Side chains at the interface of a minibinder and a DUF1481 protein

The target was a DUF1481 domain-containing protein. Its binding site ran along one face of a helix and continued onto neighbouring strands and loops, mixing nonpolar patches with charged side chains. The binder was a 68-residue minibinder. All structures and outcomes here were computed, and none was measured in an assay.

Target sequence: MTTLLQRFSALSLSLLLFGCSSTPDIPPFSASGYLADRGVVRIWRKNNDHQSVHIRTIFTPFASGEGEITDYIWLEEALISVHRQVKGEHPDDVTLRFDQEGGLNFMQRQLAGRREAVSPDAVELYKFDAQRMRHVSDALLSGRIFLRQGHWQGGNLIESCEGQQVRPAFDSDALRTLAQQQRGSASPLMVSWLEAPEGVQLLRVSQQDDCAQQPKEEDM

Starting binder sequence: DEDEFKEFLDSRFFPPMPDYEDSKGNFYIRFSSKSGKFRIYTPSKELKLSPDFLKAGRRLYKEYLKRR

Backbone model:
């Protein structure tokens, strides 16, 4: 009786230990993203040696609005930096830095070329955004949702930014979109798509050189 | 109204976020694809607005409305 109960306890403890150690290895540099109501969010993430995490997001709106690039940096789970760049006719460039206790120790904003303050309320909203984005990134990686980009070759063939020939299993709606976009373009199409265990999803079609513009590990 | 407040915050401070929630309060990302549905769950507490965040957002929105 005691021996059986001890075996149960040891087995349960062993299962807990295996469960804890079964967390997938997160690559040091990865890309992901998602389709949202107002546009496409592409996410690059670098994990550095001292438990530093750097997340860069590129938001591309569906409407002819301003694109945004945001950089978030954590050190040992503390947010230490946020840099948000709104592009376009009214650029807005915000940099906030924090100490390890969460105290703001640097603030700079350039709004259309002028220095502006960032109110304490706005700082709290940036902190919340950083927390949300990190959780979304964690969830995407945990789900093995990875972004790939490349040059559309036609016939469901893509040359990836890394030079690999791939044939993602796009659905009929995605293939129709690609055909329509190619007919309307004299330039080669760039394609961004998500790969997951559940399948693939077209995320973005562009005439801009997304391979040249995508973040590189050494630049993060 | 509440939808206008959410849009004010999103357009000024954030990229858009996933906003699907299941009946248990877990947020998820859903791909709108006819070939399949992808769901990635993130714990709802990490996406829920804190009372302090809501107060800060409401103050900023009120100031925005005065200057509009």
């Amino acid at each position: 009786m005691t021996t059986l109960l001890q075996r149960f306890s040891a087995l349960s403890l062993s299962l807990l230990l295996f469960g804890c150690s079964s967390t997938p290895d997160i690559p040091p540099f990865s890309a992901s993203g998602y389709l949202a109501d107002r546009g496409v969010v592409r996410i690059w993430r670098k994990n550095n040696d001292h438990q530093s995490v750097h997340i860069r997001t590129i938001f591309t709106p569906f409407a002819s609005g301003e694109g945004e690039i945001t950089d978030y940096i954590w050190l040992e789970e503390a947010l230490i930096s946020v840099h948000r760049q709104v592009k376009g006719e009214h650029p807005d460039d915000v940099t906030l830095r924090f100490d390890q206790e969460g105290g703001l120790n640097f603030m700079q904003r350039q709004l259309a070329g002028r220095r502006e303050a960032v109110s304490p309320d706005a700082v709290e909203l940036y902190k919340f955004d950083a927390q949300r984005m990190r959780h979304v990134s964690d969830a995407l990686l945990s789900g093995r949702i990875f972004l790939r980009q490349g040059h559309w070759q036609g016939g469901n063939l893509i040359e990836s930014c890394e030079g690999q020939q791939v044939r993602p299993a796009f659905d009929s709606d995605a293939l129709r979109t690609l055909a329509q976009q190619q007919r309307g373009s004299a330039s080669p199409l760039m394609v961004s798509w998500l790969e997951a265990p559940e399948g693939v999803q077209l995320l973005r079609v562009s005439q801009q050189d997304d391979c040249a513009q995508q973040p590189k590990e050494e630049d993060m | 109204d509440e939808d206008e407040f959410k849009e004010f915050l999103d357009s000024r401070f954030f990229p858009p976020m996933p906003d699907y929630e299941d009946s248990k309060g877990n947020f998820y990302i859903r791909f709108s694809s006819k070939s399949g549905k992808f769901r990635i769950y993130t714990p709802s507490k990490e996406l829920k607005l804190s009372p302090d965040f809501l107060k800060a957002g409401r103050r900023l929105y009120k100031e925005y409305l005065k200057r509009r």

In the starting model, the binder's Phe13, Phe14, Phe53 and Leu60 gathered around Leu125 on the target helix. A proline-rich binder loop lay against target Tyr34 and Phe59, while the binder's strands covered target Leu140 and Ile145. Each variant was made from, and compared with, the current lead, meaning the best design up to that point.

The first variant changed Ile29 to Met and Arg59 to Val, and if tested it would be expected to come out behind the starting design. Ile29, on the binder's first strand, had rested against target Leu140, and Arg59, on its second helix, had formed a salt bridge with target Asp121. The variant could not be placed reliably on the target, so its new contacts were unknown, and either mutation could have been responsible.

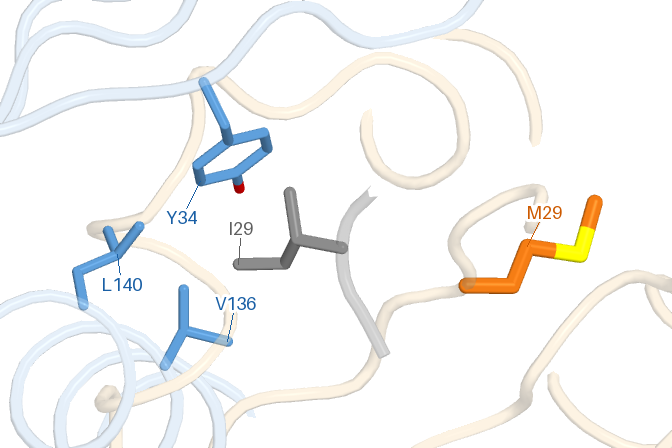
Binder Ile29 to Met near target Tyr34, Val136 and Leu140, with the variant laid onto the earlier pose, the old side chain gray, the new one orange and target residues blue. Throughout, dashed lines are the polar contacts of just the one model drawn; the description keeps to bonds found in a majority of the models.

Relative to the current lead, a variant changing Phe14 to Ser was predicted to bind about the same. In the loop after the binder's first helix, the phenyl ring had lain against target Leu125 and Asp129. Serine only grazed Asp129 and nearby charged target residues, and binder Pro15 lost contact with target Phe59. These partly polar surroundings may explain why a small hydroxyl side chain could stand in for a ring.

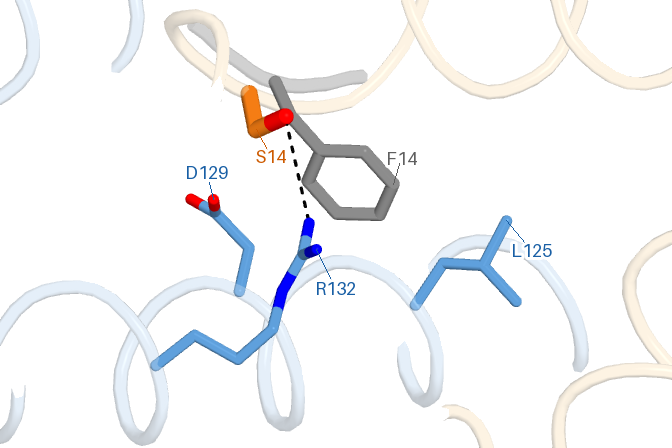
Binder Phe14 to Ser, with target Leu125, Asp129 and Arg132.

With Asp10 to Tyr and Phe14 to Leu together, predicted binding stayed roughly where it was. Position 10, in the binder's first helix, remained peripheral: aspartate had brushed target Arg38, and tyrosine brushed Arg38 and Arg132. Leu14 gave up target Leu125 but kept Asp129 and reached Phe128 and Arg132, apparently an even trade of packing. The starting design remained the current lead.

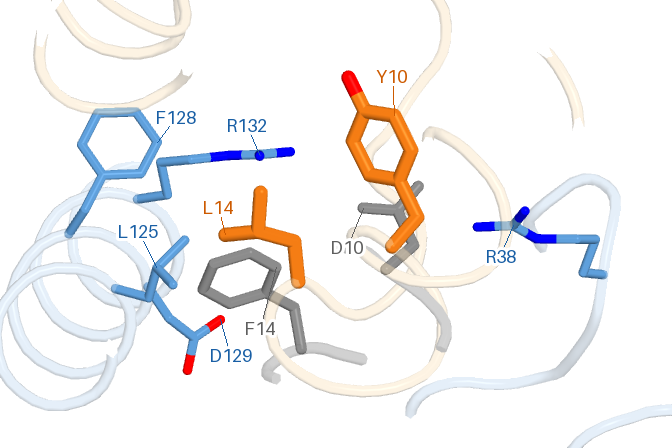
Binder Phe14 to Leu and Asp10 to Tyr, with target Arg38, Leu125, Phe128, Asp129 and Arg132.

The next mutation was Thr42 to Leu, and its modelled effect was a tighter hold on the target. In the loop after the binder's second strand, threonine had skimmed target His135 and Ala139, and leucine skimmed only Ala139. Elsewhere, binder Asp19 gained contact with target Asp37 and binder Leu47 with target Val136, while some other packing was lost. A more hydrophobic residue may suit this nonpolar end of the target helix, although its direct contacts did not explain the gain. Leu42 was carried forward.

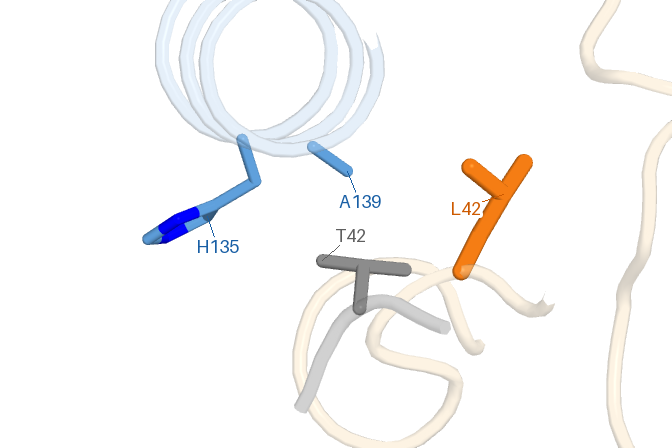
Binder Thr42 to Leu, with target His135 and Ala139.

A variant combining Ile40 to Leu with Ser50 to Asp would be expected to test about level with the current lead. On the binder's second strand, leucine met target Ile145 just as isoleucine had. At binder loop position 50, both serine and aspartate made only glancing contact with target Phe128. One mutation preserved size and hydrophobicity and the other lay at the margin, which probably explains the indifference. Neither was kept.

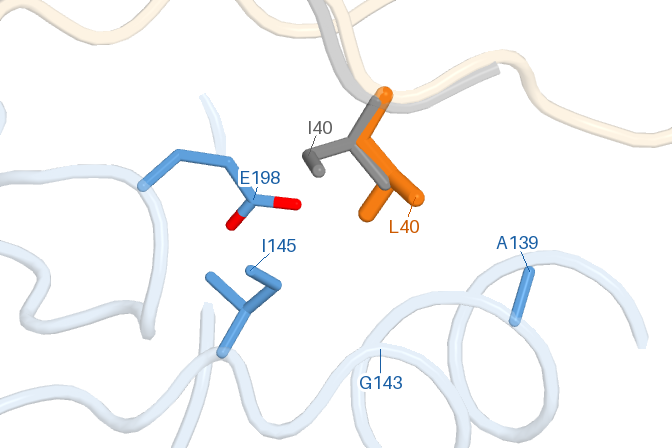
Binder Ile40 to Leu, with target Ala139, Gly143, Ile145 and Glu198.

Compared with the current lead, changing Ile40 to Asp was predicted to make binding far worse. The contact with target Ile145 disappeared, and aspartate found no stable partner on the target. A carboxylate is costly to strip of water, and a nonpolar surface offers nothing in return. Since leucine had been tolerated here, the position seemed to need hydrophobic character more than one exact shape.

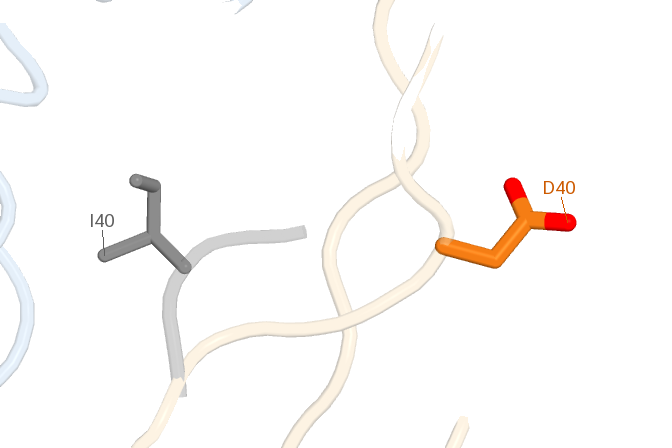
Binder Ile40 to Asp, with the old binder laid onto the new pose and no target residue near enough to be drawn.

On changing Leu60 to Arg, computed binding fell steeply. From the binder's second helix, leucine had nestled against target Asp121, Ala122 and Leu125. Arginine lost this packing and brought its positive charge close to target Arg109. The likely cost was therefore both lost nonpolar contact and charge repulsion. Having an acidic target residue nearby was no guarantee that an arginine would form a salt bridge.

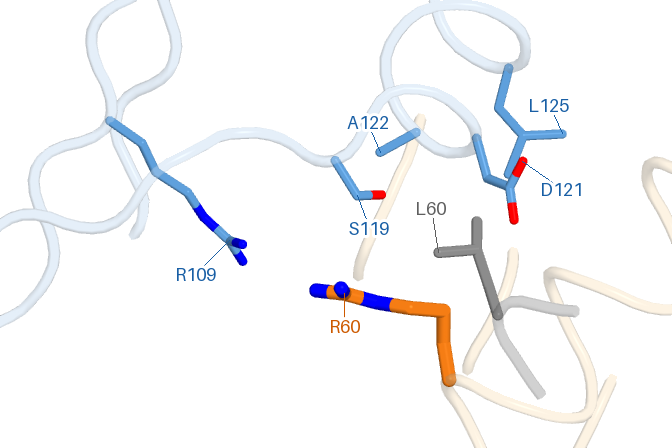
Binder Leu60 to Arg, with target Arg109, Asp121, Ala122 and Leu125.

Another variant changed Tyr20 to Gln and Leu47 to Ala, and the predicted effect was a looser hold. Binder Tyr20 had only brushed target Leu35, and glutamine made no lasting contact. Leu47, in a binder loop, had leaned on target Arg132 and Val136, whereas alanine scarcely reached Arg132. Shortening the leucine was the more visible loss, but the two mutations were not tried separately.

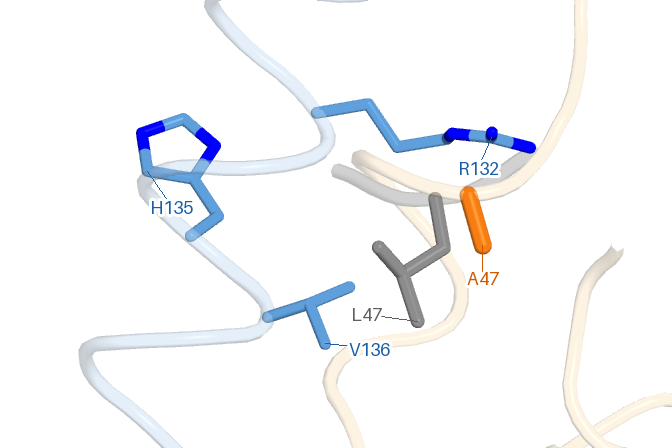
Binder Leu47 to Ala, with target Arg132, His135 and Val136.

If Phe38 to Met were tested, it would be expected to finish roughly even with the current lead. Both side chains, projecting from the binder's second strand, lay against target Glu198. Methionine is flexible and largely nonpolar, so it could plausibly cover the same surface without an aromatic ring. The current lead kept Phe38.

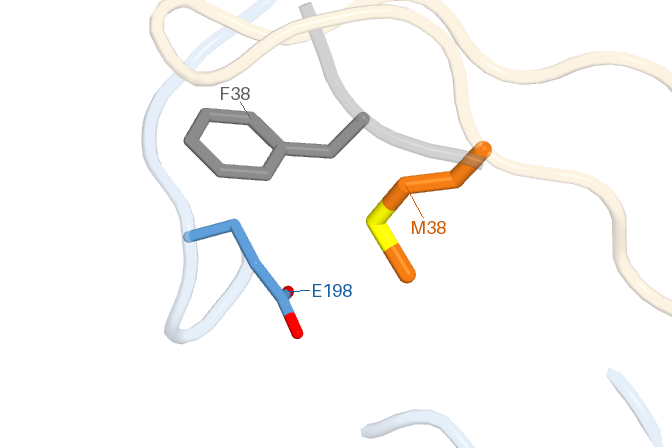
Binder Phe38 to Met, with target Glu198.

Against the current lead, a variant changing Arg59 to Asn was computed to bind about equally well. The salt bridge to target Asp121 became a hydrogen bond, and packing against that residue persisted. A neutral polar partner thus appeared sufficient, though Arg59 was retained. This did not settle the role of the earlier valine, whose side chain cannot form a hydrogen bond.

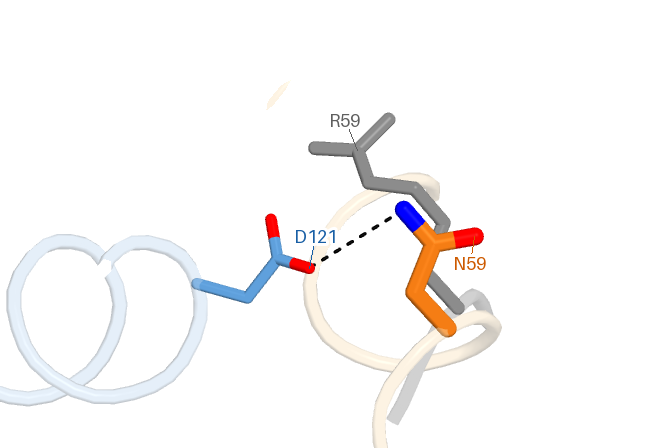
Binder Arg59 to Asn, with target Asp121.

With Asp52 to Lys and Phe53 to Ile, both in the binder's second helix, predicted binding went up. Asp52 had made no steady contact, but lysine formed a salt bridge with target Glu124. Isoleucine kept the phenylalanine's contacts with target Leu125 and Phe128 and added Glu124. The backbone of binder Leu47 also gained a hydrogen bond to target Arg132. Complementary charge and a better fit could each have contributed, and both mutations entered the current lead.

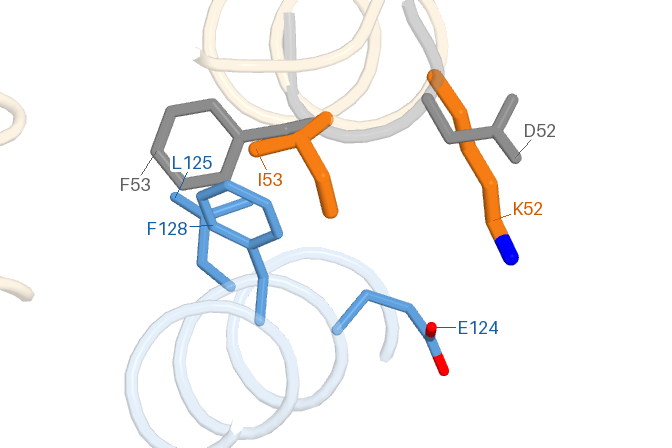
Binder Phe53 to Ile and Asp52 to Lys, with target Glu124, Leu125 and Phe128.

The mutation Ser44 to Gly followed, and the modelled hold became tighter. Serine, in the binder loop that also held Leu42, had no stable target contact, and glycine only just reached target His135. Farther away, binder Pro15 gained contact with target Arg84 and binder Pro18 with target Val136, while other contacts shifted or lapsed. Glycine permits backbone angles that other residues disfavor, so it may have let the loop settle, but the local contacts alone gave no explanation. Gly44 was carried forward.

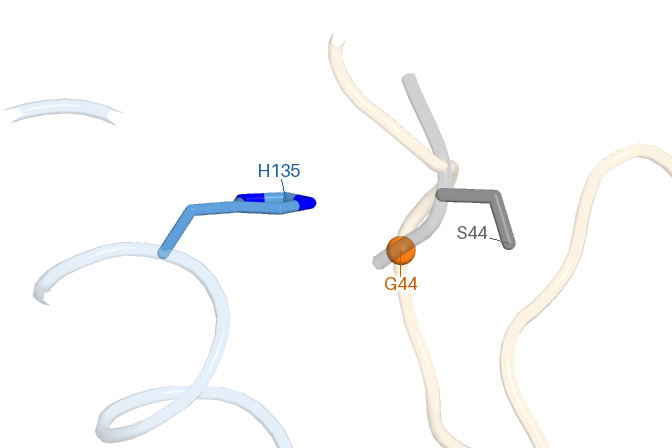
Binder Ser44 to Gly near target His135, with the old binder laid onto the new pose.

A variant with Phe14 to Ile and Pro18 to Phe would be expected to come out far behind the current lead. Binder Phe14 had by now been contacting target Leu125, Phe128 and Asp129, with a backbone hydrogen bond to Arg38. Isoleucine touched only Phe128 and Arg132. Phe18 kept the proline's contacts with target Tyr34 and Val136, but binder Pro16 lost its backbone hydrogen bond to Tyr34. The earlier tolerance of serine and leucine at position 14 cast suspicion on removing the rigid proline, although a beta-branched isoleucine could also have distorted the loop.

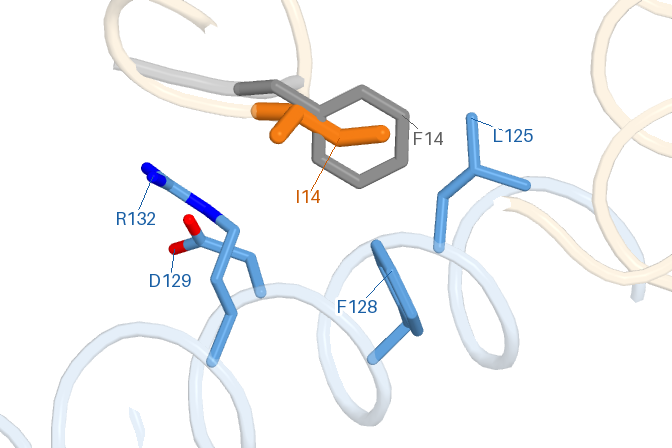
Binder Phe14 to Ile, with target Leu125, Phe128, Asp129 and Arg132.

Relative to the current lead, a variant changing Phe31 to Gln was predicted to bind worse. From the binder's first strand, the ring had spread across target Ile145, Leu194, Ala196, Gly199, Val200 and Gln201. Glutamine retained only Gln201, and the backbone hydrogen bond between binder Ser32 and target Val200 was lost. A polar amide was presumably a poor filler for this mostly hydrophobic patch, even though binder Phe38 took over part of it.

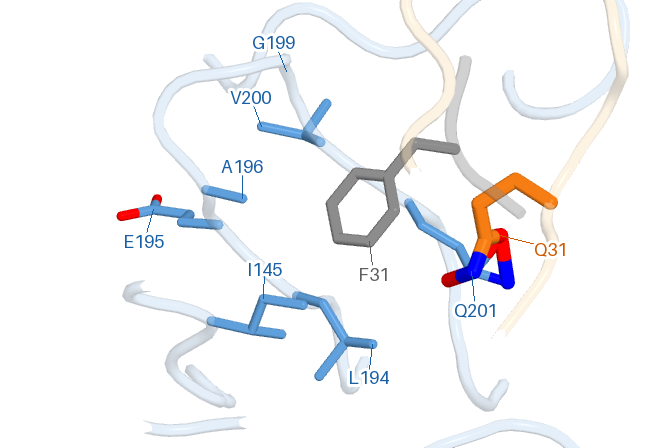
Binder Phe31 to Gln, with target Ile145, Leu194, Ala196, Gly199, Val200 and Gln201.

When Met17 to Ala was paired with Gly44 to Glu, computed binding dropped sharply. In the binder's proline-rich loop, alanine still touched target Arg132 as methionine had, while Glu44 lost glycine's faint contact with target His135. The backbone hydrogen bonds from binder Phe13 and Phe14 to target Arg84 and Arg38 disappeared, and binder Asp19 came near the like-charged target Asp37. These changes suggested that the loop sat differently on the target, but they could not be assigned to either mutation alone.

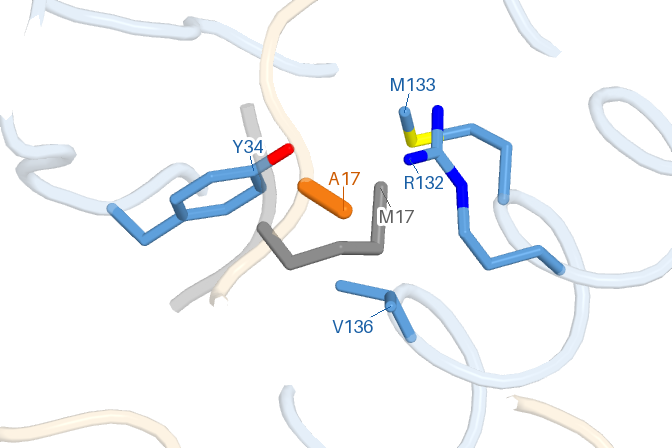
Binder Met17 to Ala, with target Tyr34, Arg132, Met133 and Val136.

For the mutation Leu47 to Ile, the predicted hold was neither appreciably tighter nor looser. Isoleucine preserved this binder loop's contacts with target Arg132 and His135 and added Phe128. Taken with the earlier variant containing alanine here, this was consistent with nonpolar bulk mattering more than its branching. Leu47 stayed.

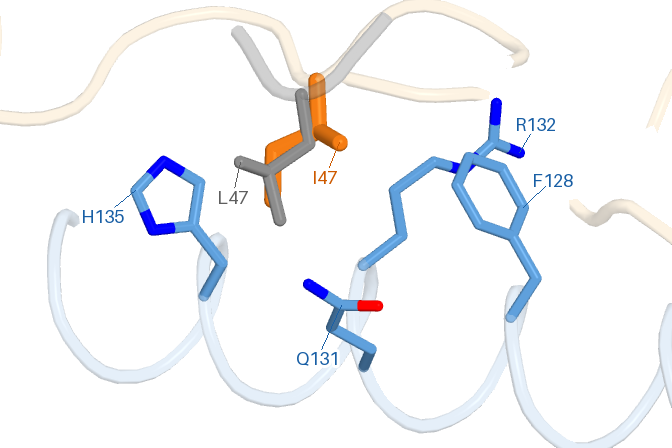
Binder Leu47 to Ile, with target Phe128, Gln131, Arg132 and His135.

The best design overall carried Thr42 to Leu, Ser44 to Gly, Asp52 to Lys and Phe53 to Ile. It was predicted to bind far better than the starting design, and its interface was modelled with confidence.

Final binder sequence: DEDEFKEFLDSRFFPPMPDYEDSKGNFYIRFSSKSGKFRIYLPGKELKLSPKILKAGRRLYKEYLKRR

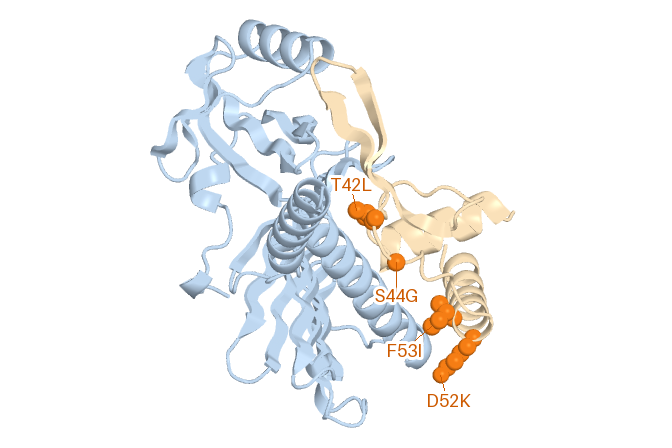
The whole final complex, with the target pale blue, the binder pale orange and side chains that differ from the start as orange spheres.

Against this target, the predictions favored broad nonpolar coverage. Along the target helix, binder Leu60, Ile53 and the unvaried Phe13 surrounded target Leu125, leucine or isoleucine at binder position 47 met target Arg132 and His135, and binder Leu42 came to rest on target Ala139 and Leu140. On the binder's strands, the preference was for phenylalanine at position 31, covering the patch around target Ile145, and an aliphatic residue at position 40. Among polar contacts, the predictions favored binder Lys52 opposite target Glu124, at least together with Ile53, and accepted arginine or asparagine at binder position 59 opposite target Asp121.

The predictions also favored glycine at binder position 44 and an intact stretch from Pro15 to Pro18, though the evidence for that stretch came from paired mutations. There was more freedom at binder position 14, which accepted serine or leucine, and at position 38, which accepted methionine. The clearest things to avoid were acidic or basic replacements for the binder's packed aliphatic residues, as with aspartate at 40 and arginine at 60, and a polar side chain in place of the ring at 31.